# Side-chain swaps in a minibinder for a YbaB/EbfC family protein

The target is a YbaB/EbfC DNA-binding family protein from Amycolatopsis.

Target sequence: MSYQDELYHLAREIDATVAAVEQAATGAARNRVTWMLPGELGSVTVTGAGELVDVSVDVAAMKDYSTASLSRQLLLGIQRAEETAARRFETAIAAVRDEERLV

Starting minibinder: MSEKLNAIELAKLMLDLAKDLKESGKIDKEQAEEIFEPFYEIIQRLLDGAKKSSDPENKEERVDKYEEAKEKLEKMIEELKKQ

Backbone model:
Amino acid sequence: MSYQDELYHLAREIDATVAAVEQAATGAARNRVTWMLPGELGSVTVTGAGELVDVSVDVAAMKDYSTASLSRQLLLGIQRAEETAARRFETAIAAVRDEERLV
Amino acid sequence: MSEKLNAIELAKLMLDLAKDLKESGKIDKEQAEEIFEPFYEIIQRLLDGAKKSSDPENKEERVDKYEEAKEKLEKMIEELKKQ
């Protein structure tokens, strides 16, 4: 096997790994997960890639919050949802990369 | 049957509140920051998410809505801080 054949083979393996990662990322980005906010305040929806999609607030629950605490609790819940989704996404991408085994 | 609000509907309520507080003169700079800056950040994160989305469905409409809400809130926050 010539060094030219080995280089060609490696390039094809790299291309396959990149394609697999891109396909997994695209699939994750189309997946949506809804996280419940504390106190039945509402929910936050993010993609599997950690992209914020929507926020929904229950009007009845708003009566239990001051305006400042409402904004703060929403932001906190959003941050937690984004961080959790991003962590799961990184784990999933790492698993795809390891399965393709570019060494 | 419970009534729910999305982020744009919340932004409209926050803008209405800001107008009332500005007209009354009952809010100082620190209170304006405490009330409205976290919500401005929420809108910014929604805008960032819409821009990064790989889902093309209604992407331009979502981005436009959030950019408009962000600009209005930004202007109102600045006005509240400078009265």
């Amino acid at each position: 096997m010539s060094y030219q054949d080995e280089l060609y083979h490696l390039a094809r393996e790299i291309d396959a790994t990149v394609a697999a990662v891109e396909q997994a990322a695209t699939g994750a980005a189309r997946n949506r997960v809804t996280w419940m906010l504390p106190g039945e305040l509402g929910s936050v929806t993010v993609t599997g890639a950690g992209e914020l999609v929507d926020v929904s607030v229950d009007v009845a629950a708003m009566k239990d919050y001051s305006t400042a605490s409402l904004s703060r609790q929403l932001l906190l819940g959003i941050q937690r949802a984004e961080e959790t989704a991003a962590r799961r996404f990184e784990t999933a991408i790492a698993a795809v990369r390891d399965e393709e085994r570019l060494v | 049957m419970s009534e729910k609000l999305n982020a744009i509907e919340l932004a409209k309520l926050m803008l209405d509140l800001a107008k009332d507080l500005k007209e009354s003169g009952k809010i100082d700079k620190e209170q304006a920051e405490e009330i409205f800056e976290p919500f401005y950040e929420i809108i910014q994160r929604l805008l960032d998410g819409a821009k990064k989305s790989s889902d093309p469905e209604n992407k331009e409409e979502r981005v436009d809505k959030y950019e408009e809400a962000k600009e209005k809130l930004e202007k109102m926050i600045e006005e509240l801080k400078k009265q």

All structures here are predicted, and the binding outcomes are computed from them rather than measured.

Step 1. Swapping the binder's Glu3 to Ser is expected to weaken binding. Glu3 lies in the loop before helix 1, where it shares a backbone hydrogen bond with target Val59 and also rests against that residue. The shorter serine keeps the bond and loses the packing, although this one comparison does not establish that loss as the cause. The starting design remains the current lead.

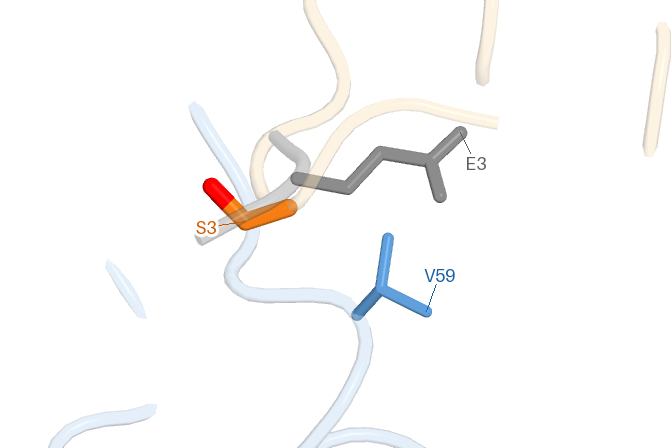
Glu3 to Ser beside target Val59, with the old side chain in gray, the new one in orange and the target in blue. These views use one predicted model apiece and draw its polar contacts as dashes; the text follows the consensus of the predictions, so the two can differ.

Step 2. It is through Leu17 to Glu that the binder is next modified, and its predicted affinity for the target rises. Leu17, on helix 1, lies against target Thr67, whereas the glutamate finds no lasting partner. Elsewhere, binder Leu46 and Tyr66 pick up target Val53 and binder Asp55 meets target Arg30, while binder Glu34 loses its packing against target Ala68 and binder Ile35 its hydrogen bond to target Ser71. The benefit may therefore come from a shift in how the binder sits. Glu17 is carried forward.

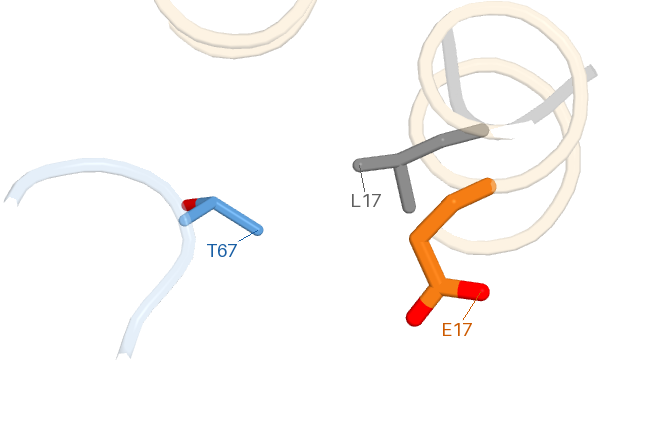
Leu17 to Glu, shown with target Thr67.

Step 3. Introduced together, Glu3 to Arg and Leu46 to Glu are a large setback for predicted binding. Arg3 preserves both interactions with target Val59. On helix 2, Leu46 spans target Leu52, Val53 and Asp54, but Glu46 reaches only Leu52. A carboxylate is plausibly a poor fit beside two hydrophobic residues and another acid, though the paired swaps prevent assigning the loss to either one. Neither is kept.

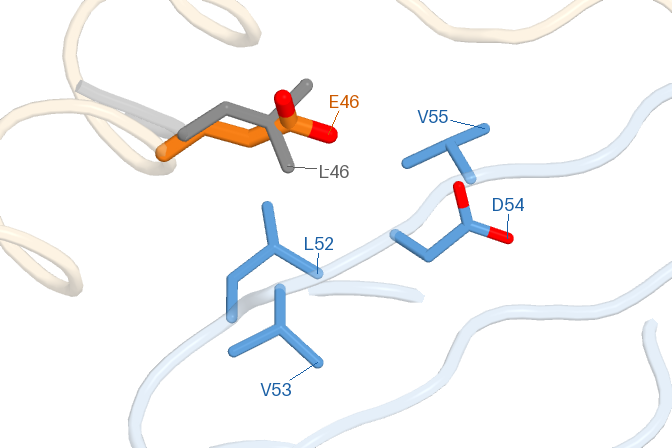
Leu46 to Glu, shown with target Leu52, Val53, Asp54 and Val55.

Step 4. Lys4 to Arg in the binder is expected to lower affinity for the target. In the current lead, this loop lysine forms a salt bridge with target Asp58. Arginine instead lies against Asp58 and hydrogen-bonds to target Ser56, and the binder's Leu46 and Asp55 lose touch with target Asp54 and Arg30, respectively. The charge is conserved, but the broader guanidinium group apparently fails to reproduce the geometry of the ion pair. Lys4 stays.

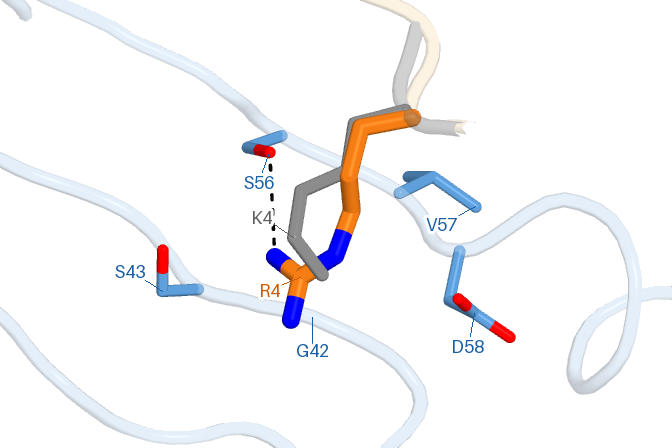
Lys4 to Arg, shown with target Gly42, Ser43, Ser56, Val57 and Asp58.

Step 5. Tyr66 to Leu seems, in the prediction, to diminish affinity sharply. From helix 3 of the binder, the tyrosine hydrogen-bonds to the backbone of target Val53. Leucine has no side-chain group for that bond and makes no stable contact with the target, and binder Phe39 also parts from target Leu70. The swap removes a hydroxyl and an aromatic ring at once, so the cost could reflect the missing bond, poorer support for the binder's helices, or both. The current lead keeps Tyr66.

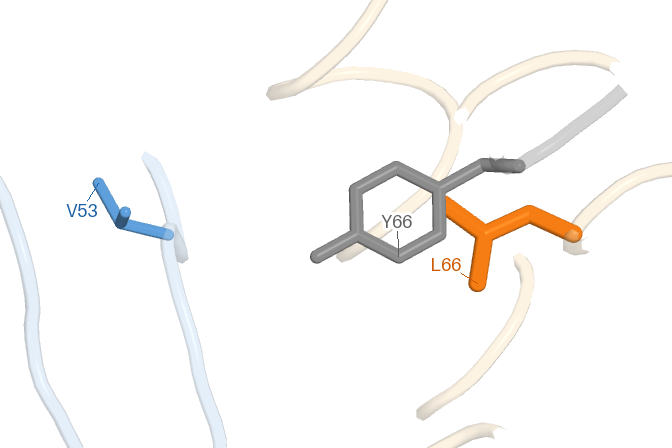
Tyr66 to Leu, shown with target Val53.

Step 6. Leu13 to Ile combined with Pro38 to Asn is expected to improve binding. On helix 1, Leu13 only grazes target Met62, and Ile13 has no persistent contact. On helix 2, Asn38 keeps the proline's packing against target Ser71 and adds a hydrogen bond to it. Nearby, binder Glu34 gains a salt bridge with target Arg72, amid other contacts made and lost. An amide suits a serine hydroxyl, and removing proline may relax the helix, but neither swap is tested alone. Both enter the current lead.

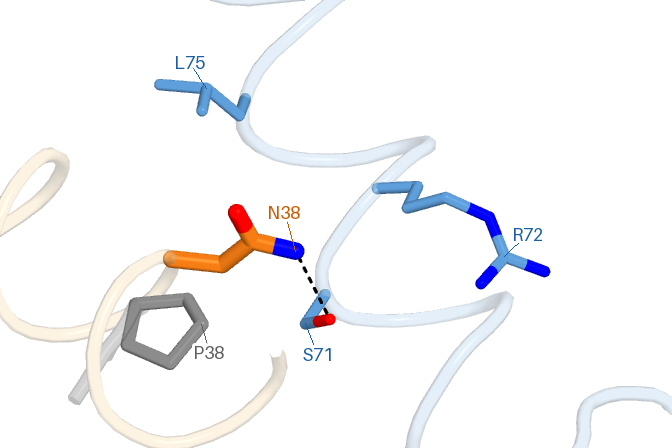
Pro38 to Asn, shown with target Ser71, Arg72 and Leu75.

Step 7. The binder is now modified through Ile13 to Trp, and its computed affinity rises. Where isoleucine falls short of the target, the large indole ring reaches target Met62 and Leu70, probably covering a hydrophobic patch. Binder Ala7 also gains packing and a backbone hydrogen bond with target Asp54, and binder Leu10 moves from target Met62 to Val55. These gains appear to outweigh the withdrawal of binder Met14 from target Met62 and Thr67. Trp13 is carried forward.

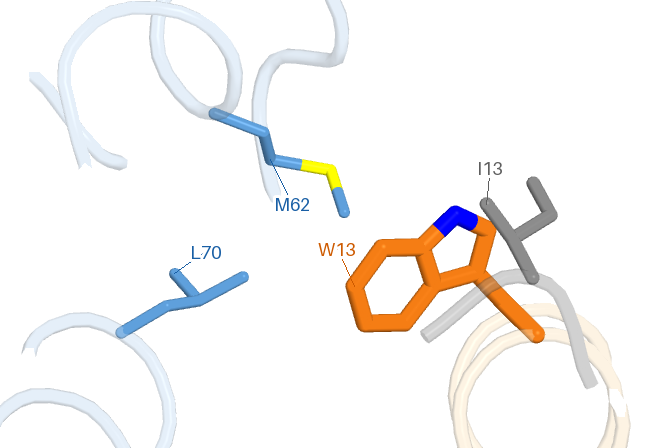
Ile13 to Trp, shown with target Met62 and Leu70.

Step 8. Introduced into this binder, Glu17 to Leu is a neutral change for predicted binding. In the current lead, Glu17 now both touches target Thr67 and hydrogen-bonds to it. Leucine retains only the packing, and binder Leu21 and Phe39 lose their contacts with the same threonine. The contacts do not explain why glutamate's advantage in step 2 is absent here, but the value of a swap can depend on its surroundings. Glu17 stays.

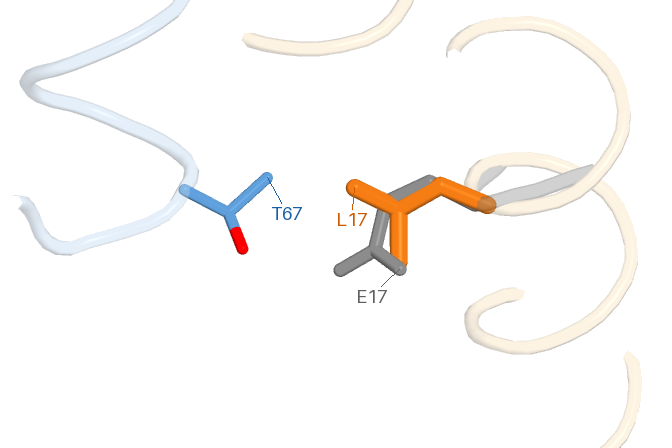
Glu17 to Leu, shown with target Thr67.

Step 9. Asn38 to Tyr with Phe39 to Ser in the binder is expected to lower affinity greatly. Tyr38 still lies against target Ser71 and Leu75 but lacks the hydrogen bond to Ser71. The small Ser39 gives up the phenylalanine's contacts with target Thr67 and Ser71. Farther off, binder Ala7 and Leu10 lose their hold on target Asp54 and Val55, respectively. Losing a polar match and a bulky neighbour together may unseat the binder, though their shares cannot be separated. Both swaps are dropped.

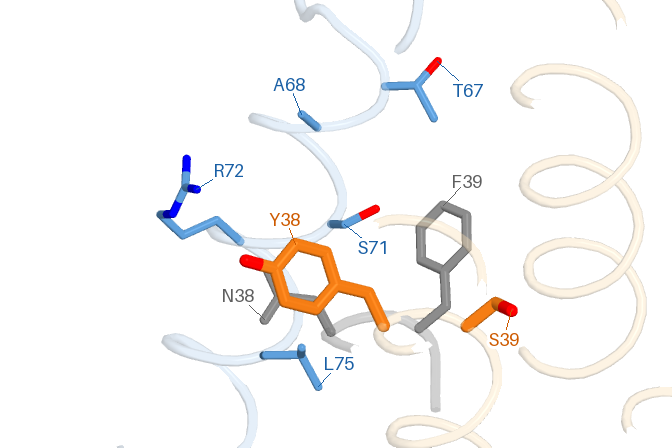
Asn38 to Tyr and Phe39 to Ser, shown with target Thr67, Ala68, Ser71, Arg72 and Leu75.

Step 10. Leu5 to Ala together with Ala7 to Met seems to diminish modelled affinity. In the binder's opening loop, Ala5 retains the backbone hydrogen bond with target Val57 but cannot cover target Val59 and Met62 as leucine does. At the start of helix 1, Met7 reaches target Val55 and Leu74, but alanine's backbone hydrogen bonds with target Asp54 and Val55 disappear. Binder Trp13 also leaves target Leu70. Lost hydrophobic cover, crowding at the target strand, or both could be responsible. The current lead is unchanged.

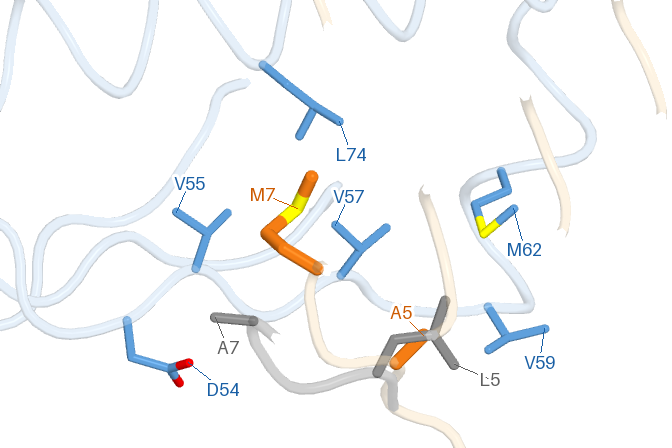
Leu5 to Ala and Ala7 to Met, shown with target Asp54, Val55, Val57, Val59, Met62 and Leu74.

Step 11. Glu3 to His paired with Ala7 to Ser is expected to leave binding about as it is. His3 makes the same contacts with target Val59 as glutamate. Ser7 preserves the backbone bonds with target Asp54 and Val55 and adds a side-chain hydrogen bond to Asp54. Serine appears small enough to fit, while its extra bond may do little more than replace one to water. Neither swap is adopted.

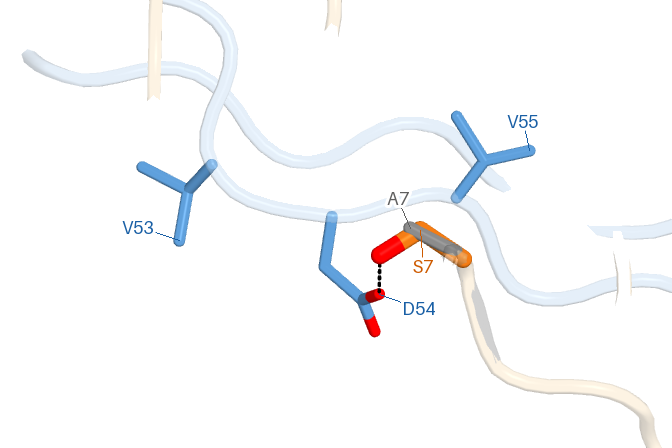
Ala7 to Ser, shown with target Val53, Asp54 and Val55.

Step 12. It is through Phe39 to Tyr that the binder is modified, and its predicted affinity holds steady. The ring on helix 2 stays against target Ser71 but leaves target Thr67, which also loses its packing with binder Glu17 and Leu21. Set beside step 9, this suggests that either aromatic residue supplies enough bulk, with no evident benefit from the hydroxyl. Phe39 is retained.

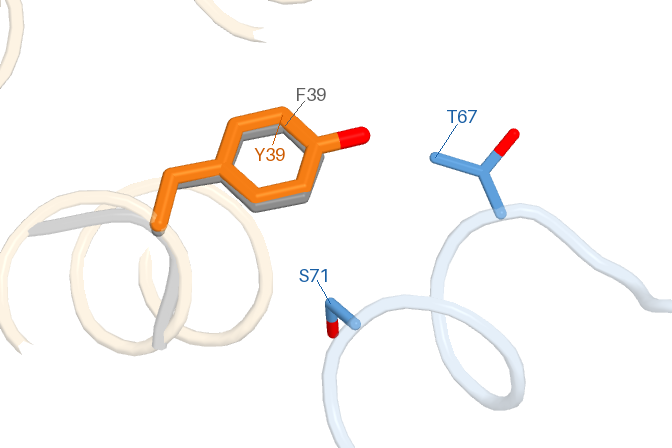
Phe39 to Tyr, shown with target Thr67 and Ser71.

Step 13. Introduced into the current lead, Tyr66 to Phe is a neutral change for computed binding. By this stage Tyr66 has no stable contact with the target, and phenylalanine makes none either, although binder Arg62 gains a hydrogen bond to the backbone of target Val53. The hydroxyl thus looks dispensable here. The contrast with leucine hints at a structural role for the ring, with the caution that step 5 involves an earlier design. Tyr66 stays.

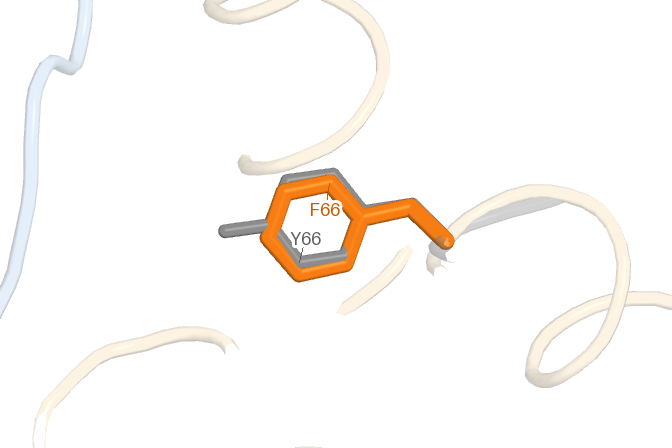
Tyr66 to Phe, with no target residue near enough to be drawn.

Step 14. Glu3 to Lys with Glu17 to Leu in the binder is expected to leave affinity for the target intact. Despite the reversed charge, Lys3 keeps the backbone bond and packing with target Val59. Leu17 behaves as in step 8, touching target Thr67 without a hydrogen bond. Neither position appears to need a negative charge in this design, and the current lead stands.

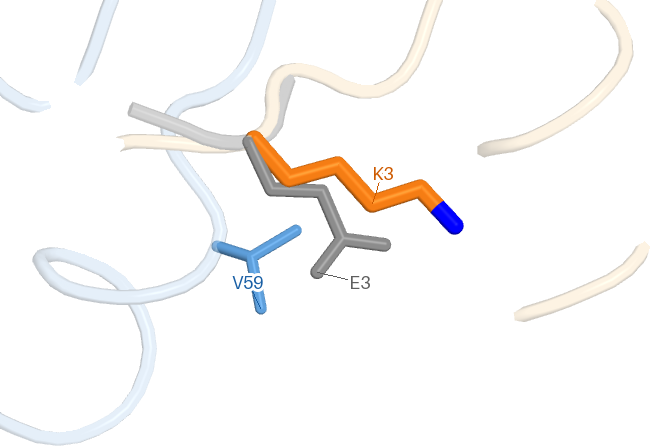
Glu3 to Lys, shown with target Val59.

Step 15. Glu3 to Gly seems to leave predicted affinity intact. Glycine keeps the backbone hydrogen bond with target Val59 and loses the packing, just as serine does in step 1. That packing is therefore not a general requirement. The interface may have become more tolerant since then, but the local contacts do not account for the different outcomes. Glu3 remains.

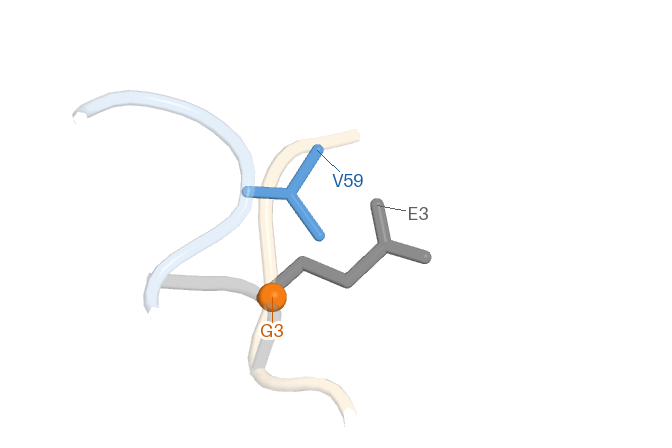
Glu3 to Gly, shown with target Val59.

Step 16. Glu3 to Gln is expected to leave binding essentially as it is. Glutamine has nearly the shape of glutamate without the charge, and it reproduces both interactions with target Val59. This fits a position that now contributes mainly through its backbone. The swap is not carried forward.

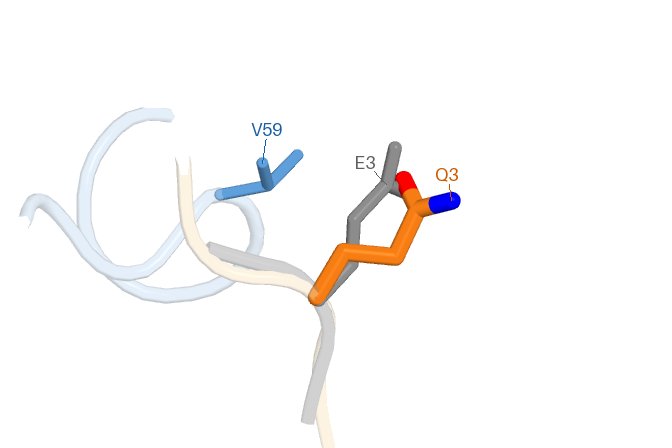
Glu3 to Gln, shown with target Val59.

Step 17. The binder is modified through Glu34 to Tyr, and its modelled affinity holds steady. Glu34, on helix 2, forms a salt bridge with target Arg72, whereas tyrosine lies against both Arg72 and target Ala68. The added packing plausibly makes up for the lost ion pair. The current lead keeps Glu34.

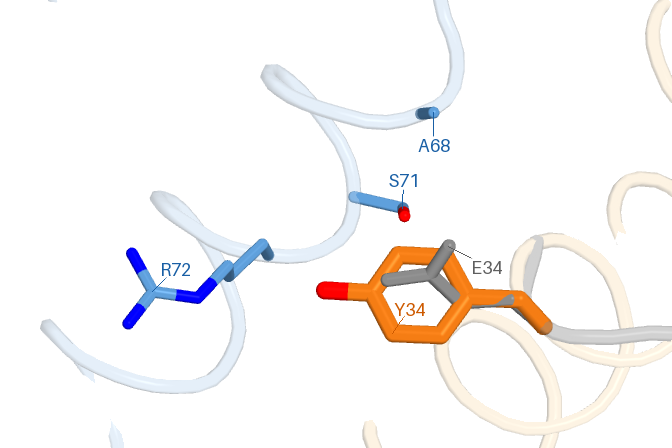
Glu34 to Tyr, shown with target Ala68, Ser71 and Arg72.

The best design overall is the one reached in step 7, which is predicted to bind far better than the start, with a confidently modelled interface. Its net changes are Leu13 to Trp, Leu17 to Glu and Pro38 to Asn.

Final minibinder: MSEKLNAIELAKWMLDEAKDLKESGKIDKEQAEEIFENFYEIIQRLLDGAKKSSDPENKEERVDKYEEAKEKLEKMIEELKKQ

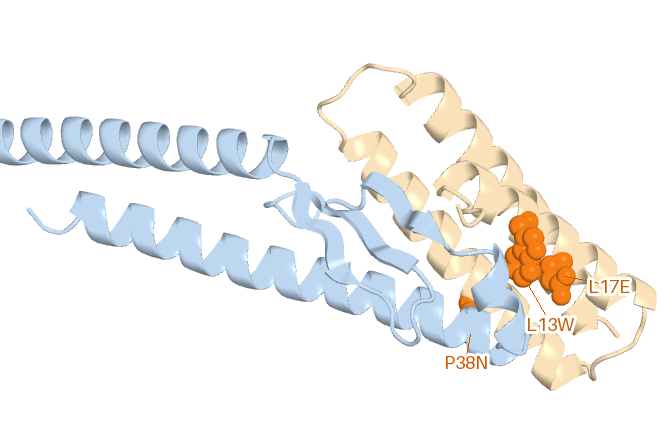
The whole final complex, with the target in pale blue, the binder in pale orange and the side chains that differ from the start as orange spheres.

The predictions favor a binder that pairs its backbone with the target from Asp54 to Val59 and covers the neighbouring hydrophobic surface. Binder positions 3, 5 and 7 supply the backbone bonds. Position 3 accepts varied side chains in the final design, while the favored arrangement has leucine at 5 and a small residue, alanine or serine, at 7. Lysine is preferred to arginine at 4. The most direct case for added bulk is tryptophan at 13, which reaches target Met62 and Leu70.

Along the target helix, the predictions favor glutamate at binder position 17, with leucine comparable in the final design, a compact hydrogen-bonding residue such as asparagine at 38, and an aromatic ring at 39. Either glutamate or tyrosine at 34 suits target Arg72. Binder Ile42 covers target Leu74, Leu75 and Ile78, and binder Arg45 pairs with target Glu82, though neither is tested by a swap. The predictions argue against replacing the ring at binder position 66 with leucine, and against serine at 3 in the starting design. On the less certain evidence of paired swaps, they also discourage an acid in place of Leu46, tyrosine at 38 with serine at 39, and shrinking Leu5 while enlarging Ala7.